# Side-chain changes in a minibinder against an Erythrobacter BLUF domain

A phenylalanine projects from a helix of the target, a BLUF domain-containing protein from Erythrobacter, with a proline one turn away and several arginines nearby. A 74-residue minibinder is modelled with two helices lying across this site. All structures and outcomes here come from computation, and none from experiment.

Target sequence: MAFTNPVMLQVIYSSKAASQIGPGDVFRIIQQSARNNGKAGLTGFLIYQNGRFFQVLEGEKPPIDDVMRRVERDPRHSAITIISRREIDERAFPAWRMKRLCTQEVPGPLREIAPELEMAPPPIRSAATRFLAALQD

Starting binder: SSDLERRQQFRANMEELAKYLARLRAELRDAKRRRERDPANAAEIDEEIEMIEELLVILLEMMIEEIREYLRQQ

Folding the sequences together gives this model.
Amino acid sequence: MAFTNPVMLQVIYSSKAASQIGPGDVFRIIQQSARNNGKAGLTGFLIYQNGRFFQVLEGEKPPIDDVMRRVERDPRHSAITIISRREIDERAFPAWRMKRLCTQEVPGPLREIAPELEMAPPPIRSAATRFLAALQD
Amino acid sequence: SSDLERRQQFRANMEELAKYLARLRAELRDAKRRRERDPANAAEIDEEIEMIEELLVILLEMMIEEIREYLRQQ
């Protein structure tokens, strides 16, 4: 019987899709993420652009840890980078239980790619901006 | 030739995405039927419906992008 003070975490990470996957494989990754995160009570969002993923996850520690273990073991992902992992008092995206931001393959600034993030907390906006800028190399 | 390979790959990609579309549409119909028959779990089923609907939007956007990319290279 657990006590009533679960740790609420926010994780930001990026990864590359494996080089030999097609659009069906990309959709399968997105679909599995949505189903697993929804069942685990996680909120947040995902950006996929130009073969790269950027994801923010929010929720209780055990489900977050389970998702991160699965991502680390998944051969469809490579170059996994944990950008941030921190405790939070409340969710930044409580209404986005299954929100996915599918962006164009054309690079651009955050406000053109994901205008929904204009009101996001500054650390999340900064991380997303750096992610999008790195795609333009 | 490379034009034939491009056309074949486009067709294969679209066929694979279309299989996901058919599966999601069937899942959506099933969830809507369950929603009508199970008011005690309505909130959970509504969340499932919302997830399926969001996945359908993403899938259709990916199919459109495949079409645009194929046409861009014509």
């Amino acid at each position: 019987m657990a006590f009533t003070n679960p740790v609420m975490l926010q994780v930001i990470y990026s990864s590359k899709a494996a080089s030999q996957i097609g659009p069906g494989d990309v959709f399968r990754i997105i679909q599995q993420s949505a189903r697993n995160n929804g069942k685990a009570g996680l909120t947040g969002f995902l950006i996929y652009q130009n073969g790269r993923f950027f994801q923010v996850l929010e929720g209780e520690k055990p489900p977050i840890d389970d998702v991160m273990r699965r991502v680390e073991r998944d051969p469809r992902h490579s170059a996994i980078t944990i950008i941030s992992r921190r405790e939070i008092d409340e969710r930044a995206f409580p209404a986005w239980r299954m929100k996915r931001l599918c962006t164009q393959e054309v690079p651009g600034p955050l406000r053109e790619i994901a205008p929904e993030l204009e009101m996001a907390p500054p650390p999340i906006r900064s991380a997303a901006t750096r992610f999008l800028a790195a795609l333009q190399d | 030739s490379s034009d034939l390979e491009r056309r074949q790959q486009f067709r294969a990609n679209m066929e694979e995405l279309a299989k996901y579309l058919a599966r999601l549409r069937a899942e959506l119909r099933d969830a809507k039927r369950r929603r009508e028959r199970d008011p005690a779990n309505a909130a959970e089923i509504d969340e499932e419906i919302e997830m399926i609907e969001e996945l359908l939007v993403i899938l259709l956007e990916m199919m459109i992008e495949e079409i645009r990319e194929y046409l861009r290279q014509q």

In the starting model, binder Tyr20, Leu24, Leu55, Ile58, Leu59 and Met62 surround that ring, target Phe27. Binder Asn13, Leu17, Met62 and Glu66 meet target Pro23, while binder Glu27 and Glu47 form salt bridges with target Arg35 and Arg97, respectively. Every mutation is in the binder, and each variant is made from and compared with the best design so far, the incumbent.

## 1. L59I

L59I is predicted to bind about as well as the starting design, which remains the incumbent. Isoleucine rests against target Phe27 as leucine does, so this second-helix position appears to tolerate different branching at equal size.

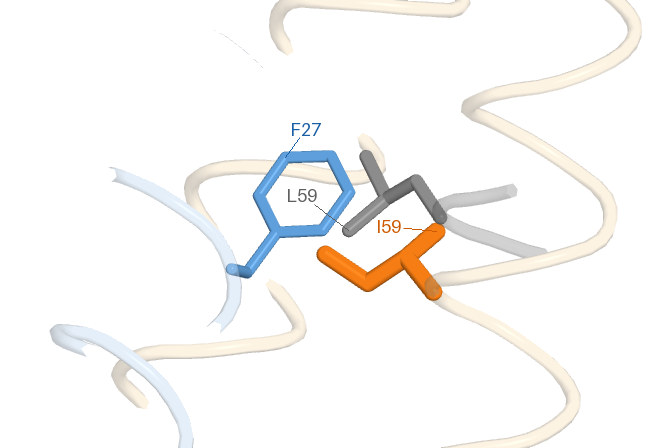
L59I beside target Phe27, with the old side chain in gray, the new one in orange and target residues in blue. In every panel, a dashed line is a polar contact in that particular model; the description keeps to bonds found in a majority of the models.

## 2. R68Q

R68Q leaves predicted binding essentially unchanged and is not kept. Neither side chain, near the end of the second helix, makes a lasting contact with the target. Binder Glu65 gains a salt bridge to target Arg100, without evident benefit.

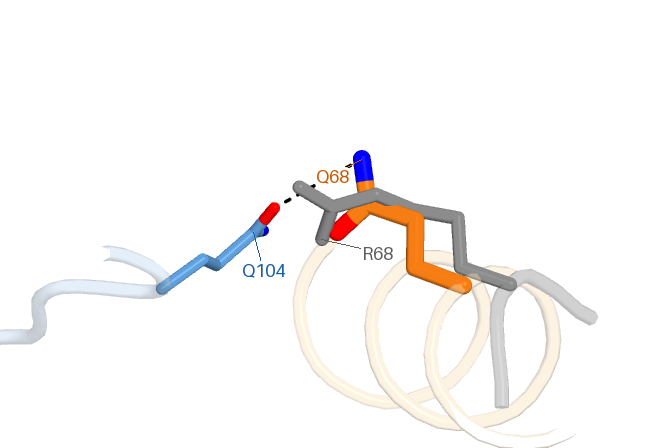
R68Q shown with target Gln104.

## 3. E16R, L17R, E47Q

The variant with E16R, L17R and E47Q is predicted to bind far worse and is discarded. It has no reliable placement on the target. In the incumbent, binder Glu16 touches target Gly24 near the like-charged Asp25, binder Leu17 covers target Pro23, and binder Glu47 pairs with target Arg97. The mutations could relieve a repulsion, but they also remove a hydrophobic side chain and a salt bridge, and this variant cannot separate those effects.

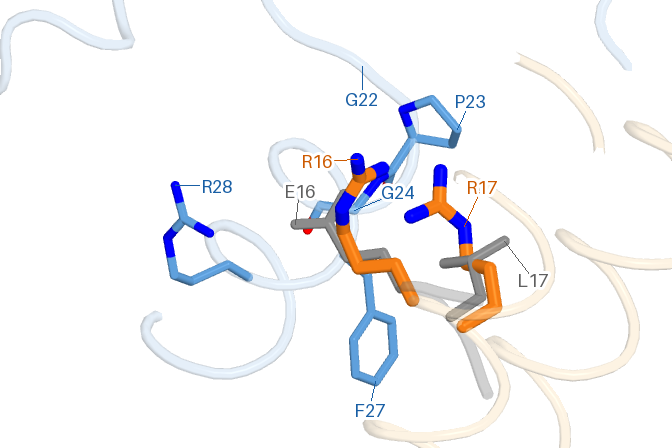
L17R and E16R laid onto the incumbent's pose, near target Pro23, Gly24 and Phe27.

## 4. M51E

With M51E, predicted binding is about the same, and the incumbent stands. Methionine lies against target Ala34 and Arg35. Glutamate gives up the alanine but stays against the arginine and forms a salt bridge with it, plausibly an even trade of nonpolar contact for charge pairing.

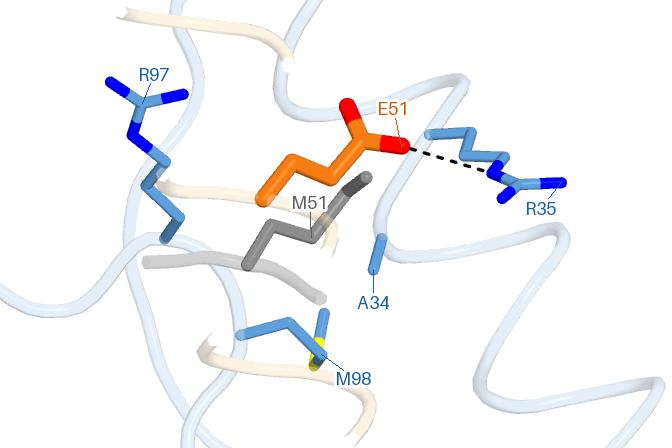
M51E with target Ala34, Arg35, Arg97 and Met98.

## 5. L17R

L17R alone is predicted to bind far worse and is dropped. Leucine on the first helix covers target Pro23, whereas the arginine variant cannot be docked with confidence. A long, charged side chain is probably a poor partner for the nonpolar proline ring. This mutation would suffice to account for the loss in variant 3.

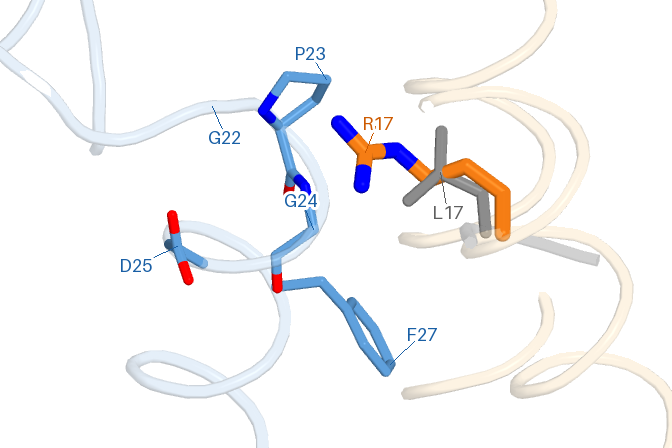
L17R superposed on the incumbent's pose, beside target Pro23 and Gly24.

## 6. L59F

Predicted binding is far worse with L59F, so leucine stays. The new ring still touches target Phe27, and binder Arg23 now lies near the like-charged target Arg28. Since isoleucine is tolerated here, the larger, rigid ring may crowd the cluster around Phe27, although the contacts do not show this directly.

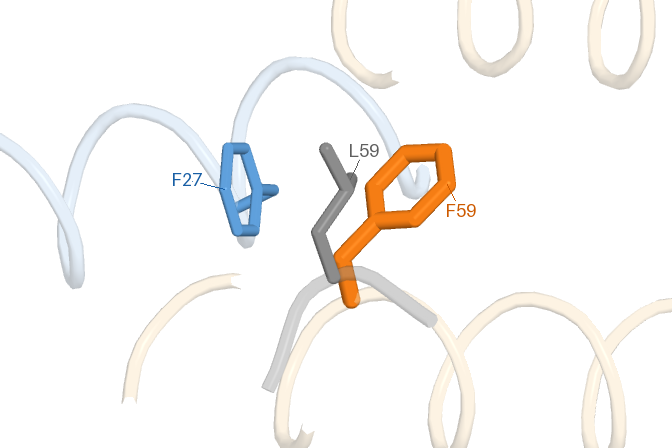
L59F next to target Phe27.

## 7. L17I, E50R, L55R

Together, L17I, E50R and L55R are predicted to bind far worse, and none is retained. No dependable binding arrangement emerges. In the incumbent, binder Leu17 meets target Pro23, binder Glu50 grazes target Arg97, and binder Leu55 lies against target Phe27 and Gln31. Adding positive charge opposite an arginine-rich surface is a plausible cause, but the reshaped side chain at position 17 may also contribute.

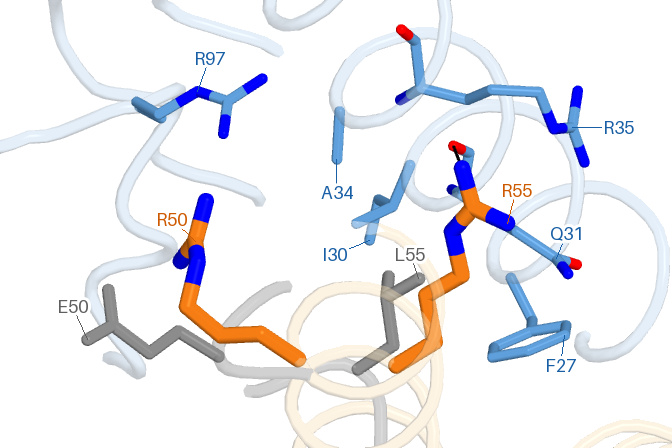
L55R and E50R with target Phe27, Gln31, Arg35 and Arg97.

## 8. L55E, E66W, R68H

The combination of L55E, E66W and R68H is predicted to bind about as well as the incumbent and does not replace it. Binder Glu55 keeps leucine's contacts with target Phe27 and Gln31, adding a hydrogen bond to Gln31 and salt bridges to Arg35 and Arg100. Binder Trp66 touches target Pro23 as the glutamate did, and binder position 68 stays out of contact. Among other adjustments, binder Ile58 leaves target Ile30. The new polar contacts may only repay the cost of burying a charge.

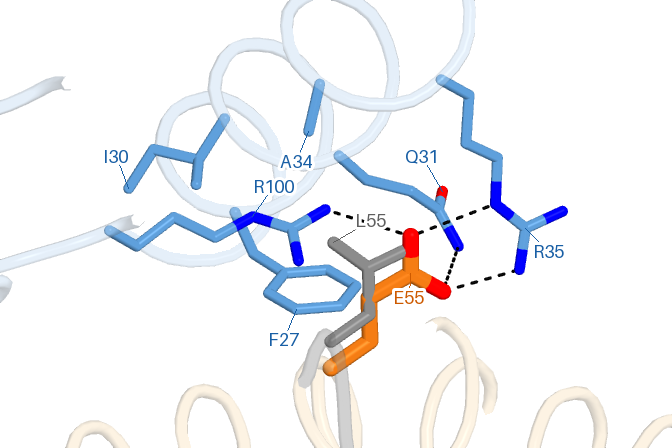
L55E among target Phe27, Gln31, Arg35 and Arg100.

## 9. E50L, L55M, L59I

E50L, L55M and L59I together make no clear difference to predicted binding and are set aside. Binder Met55 preserves the contacts with target Phe27 and Gln31, and binder Ile59 still meets Phe27. Binder Leu50 loses the glutamate's marginal contact with target Arg97. Elsewhere, binder Glu65 pairs with target Arg100 and binder Met51 leaves target Arg35. The cover over Phe27 remains hydrophobic, which fits the neutral result.

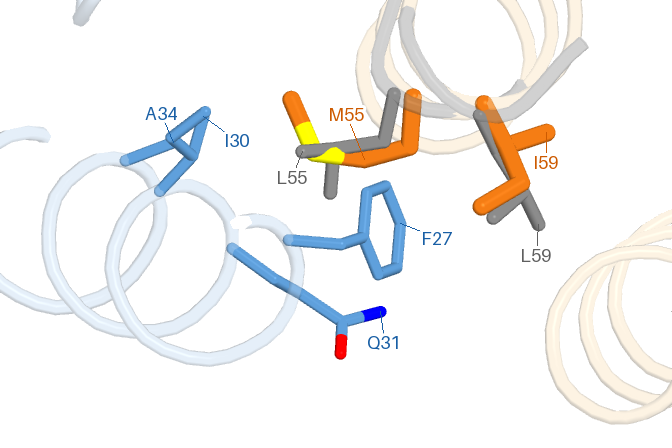
L55M and L59I with target Phe27, Ile30, Gln31 and Ala34.

## 10. L17V, E27W, E61Y

A variant carrying L17V, E27W and E61Y is predicted to bind far worse and is abandoned. Its position on the target is uncertain. The mutations shorten the side chain facing target Pro23, remove binder Glu27's salt bridge to target Arg35, and put an aromatic ring where binder Glu61 only brushes target Cys102. Any of them could be responsible.

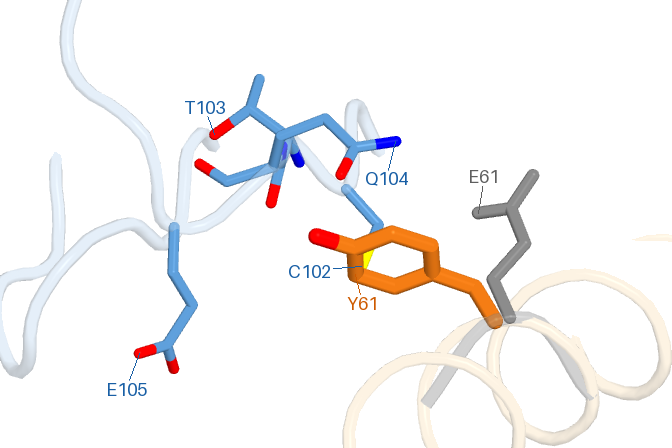
E61Y placed on the incumbent's pose, near target Cys102, Thr103, Gln104 and Glu105.

## 11. E65L

For E65L the prediction is about level with the incumbent, which is retained. In this design the glutamate only skims Gln104 and Glu105 in a target loop, and leucine only skims target Thr103. There is apparently little to lose or gain in the exchange.

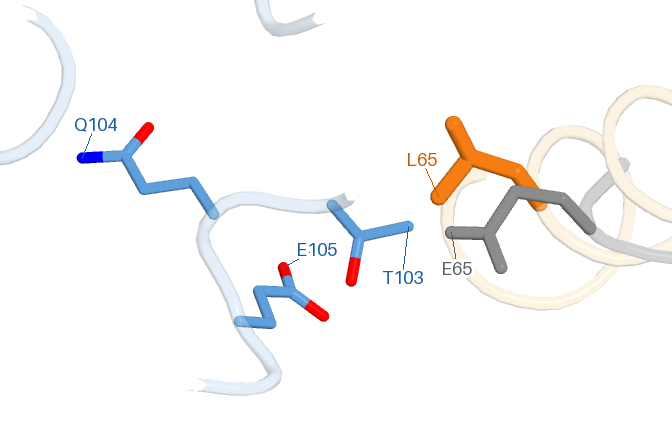
E65L beside target Thr103, Gln104 and Glu105.

## 12. E54M

E54M is predicted to bind better and becomes the incumbent. The glutamate, on the second helix, makes only glancing contact with target Met98, Lys99 and Arg100. Methionine settles against the target strand at Trp96, Arg97 and Met98, where a flexible, nonpolar side chain probably fits better than a carboxylate. Binder Ile58 also reaches target Met98, and binder Glu65 now pairs with target Arg100 and touches Cys102, so some of the gain may be indirect.

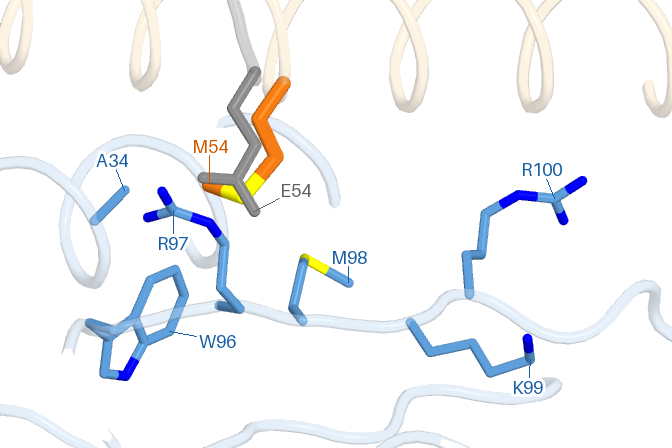
E54M with target Ala34 and the stretch from Trp96 to Arg100.

## 13. L59V

L59V, made on the Met54 design, is predicted to bind worse and is not adopted. Valine still reaches target Phe27, but binder Ile58 loses target Met98, and binder Glu65 loses target Arg100 and Cys102 while nearing the like-charged Glu105. A salt bridge from binder Glu47 to target Arg97 does not compensate. With isoleucine tolerated and phenylalanine costly, the position seems to need a leucine-sized group.

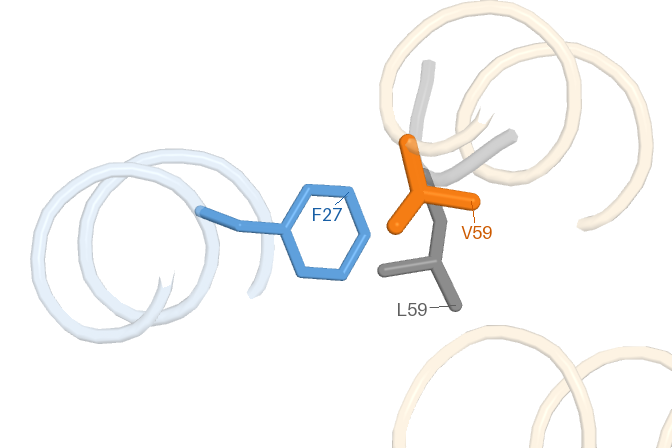
L59V against target Phe27.

## 14. E65D

Predicted binding holds about steady with E65D, and glutamate is kept. In the present incumbent, binder Glu65 forms a salt bridge with target Arg100, touches Cys102 and Thr103, and hydrogen-bonds to the Thr103 side chain and backbone. Aspartate loses Cys102 and the backbone bond but retains the salt bridge and a hydrogen bond to Thr103, which appears to be enough.

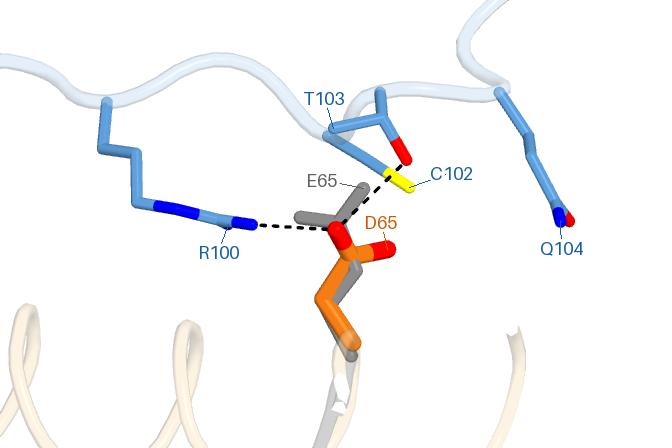
E65D with target Arg100, Cys102, Thr103 and Gln104.

## 15. L24N, E50D, I58L

The variant combining L24N, E50D and I58L is predicted to bind better, and all three mutations pass into the new incumbent. Binder Asn24 exchanges leucine's contact with target Phe27 for a hydrogen bond to Gln31. Binder Asp50 grazes target Arg97, where the glutamate had no stable contact. Binder Leu58 keeps target Phe27, Ile30 and Met98 and adds Arg100, which binder Glu61 now also lies against. The hydrogen bond and the closer fit to the strand are both plausible sources of the gain, but no mutation is tested alone.

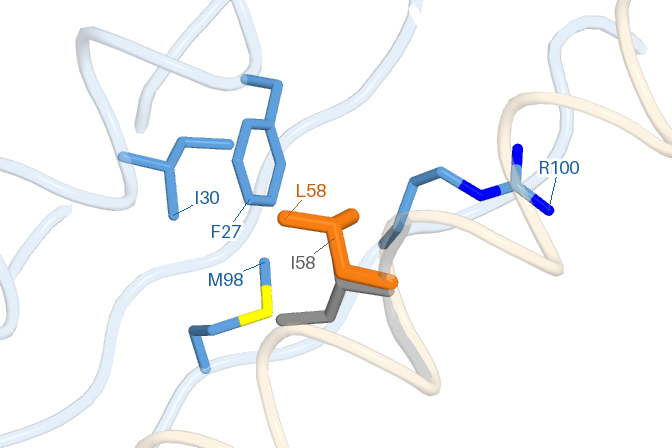
I58L among target Phe27, Ile30, Met98 and Arg100.

## 16. M51D

M51D is predicted to bind far worse, so methionine remains. Aspartate loses target Ala34 and Arg35 and hardly reaches Arg97, while binder Met54 loses its contacts with target Trp96, Arg97 and Met98. Glutamate was tolerated here in the starting design, so short reach is a likelier problem than charge alone, though that comparison predates Met54.

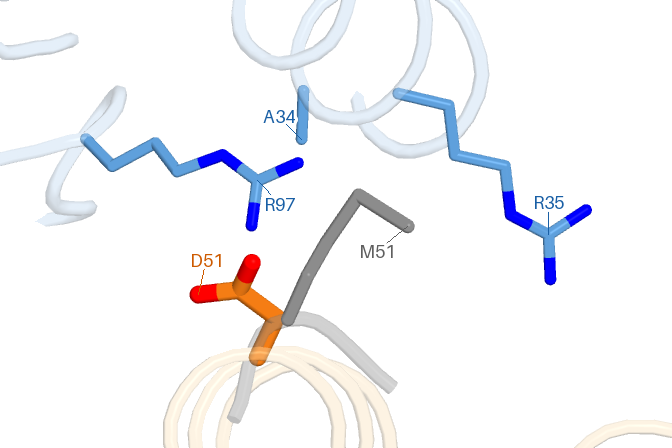
M51D with target Ala34, Arg35 and Arg97.

## 17. E65F

With E65F the binder is predicted to bind worse, and the incumbent is unchanged. Phenylalanine touches target Gln104 but cannot make the salt bridge to Arg100 or the hydrogen bonds to Thr103. Losing these probably explains the cost, since aspartate largely preserves them and leucine was neutral in a design that lacked them.

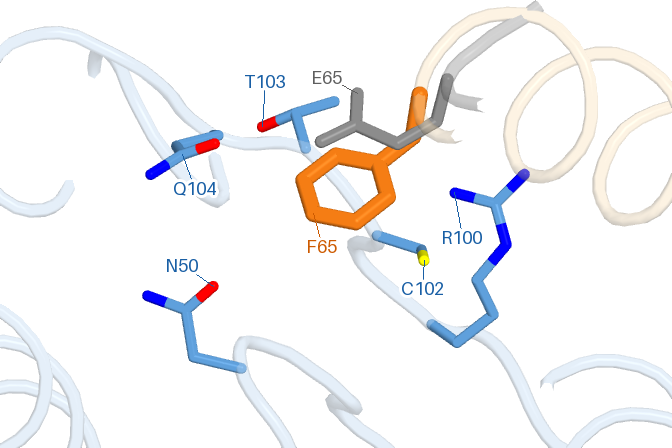
E65F near target Arg100, Cys102, Thr103 and Gln104.

## 18. L55R

L55R is predicted to bind far worse and is not carried forward. Arginine still touches target Phe27 and Gln31, but the binder shifts. Binder Asn24 loses its hydrogen bond to target Gln31, binder Glu27 its salt bridge to target Arg35, and binder Met51 its contact with target Ala34, while binder Tyr20 gains a hydrogen bond to target Arg28. Methionine and glutamate were tolerated here in combinations, which suggests that arginine's bulk or its positive charge near target Arg35 and Arg100 is the difficulty.

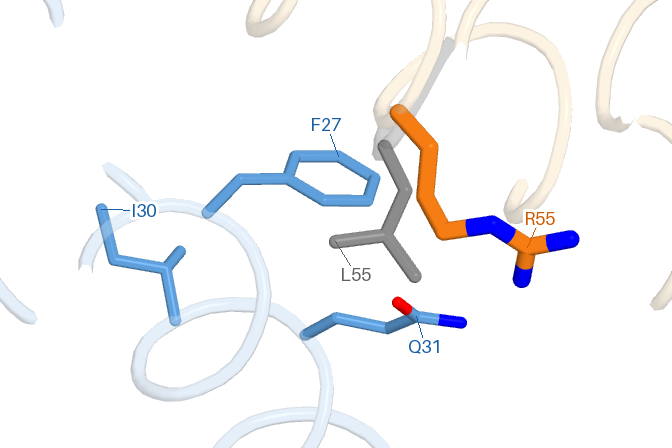
L55R beside target Phe27, Ile30 and Gln31.

## The final design and what the target favors

The best design is variant 15, which carries L24N, E50D, E54M and I58L. It is predicted to bind far better than the starting design, and its interface is modelled with confidence.

Final binder: SSDLERRQQFRANMEELAKYLARNRAELRDAKRRRERDPANAAEIDEEIDMIEMLLVLLLEMMIEEIREYLRQQ

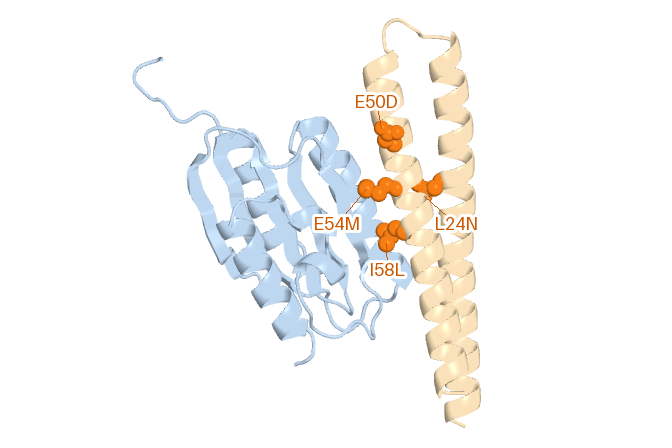
The final complex, with the target in pale blue, the binder in pale orange and side chains that differ from the start as orange spheres.

The predictions favor a largely nonpolar cover over target Phe27 and Pro23, supplied by binder Leu17, Tyr20, Leu55, Leu58, Leu59 and Met62. Binder position 59 does best with leucine or isoleucine, and every variant that replaces Leu17 fares much worse, although only arginine is tested there alone. Methionine at binder position 54 extends the interface onto target Trp96, Arg97 and Met98, and position 51 appears to need a side chain long enough to reach target Arg35.

Around this core, the models favor acidic and polar partners: binder Glu27 for target Arg35, binder Glu61 for target Arg100, and an acid at binder position 65 for target Arg100 and Thr103. Binder Asn24 and Glu69 add hydrogen bonds to target Gln31 and Gln104, respectively, though their separate worth is untested. The predictions argue against arginine at binder positions 17 and 55, phenylalanine or valine at 59, aspartate at 51, and phenylalanine at 65.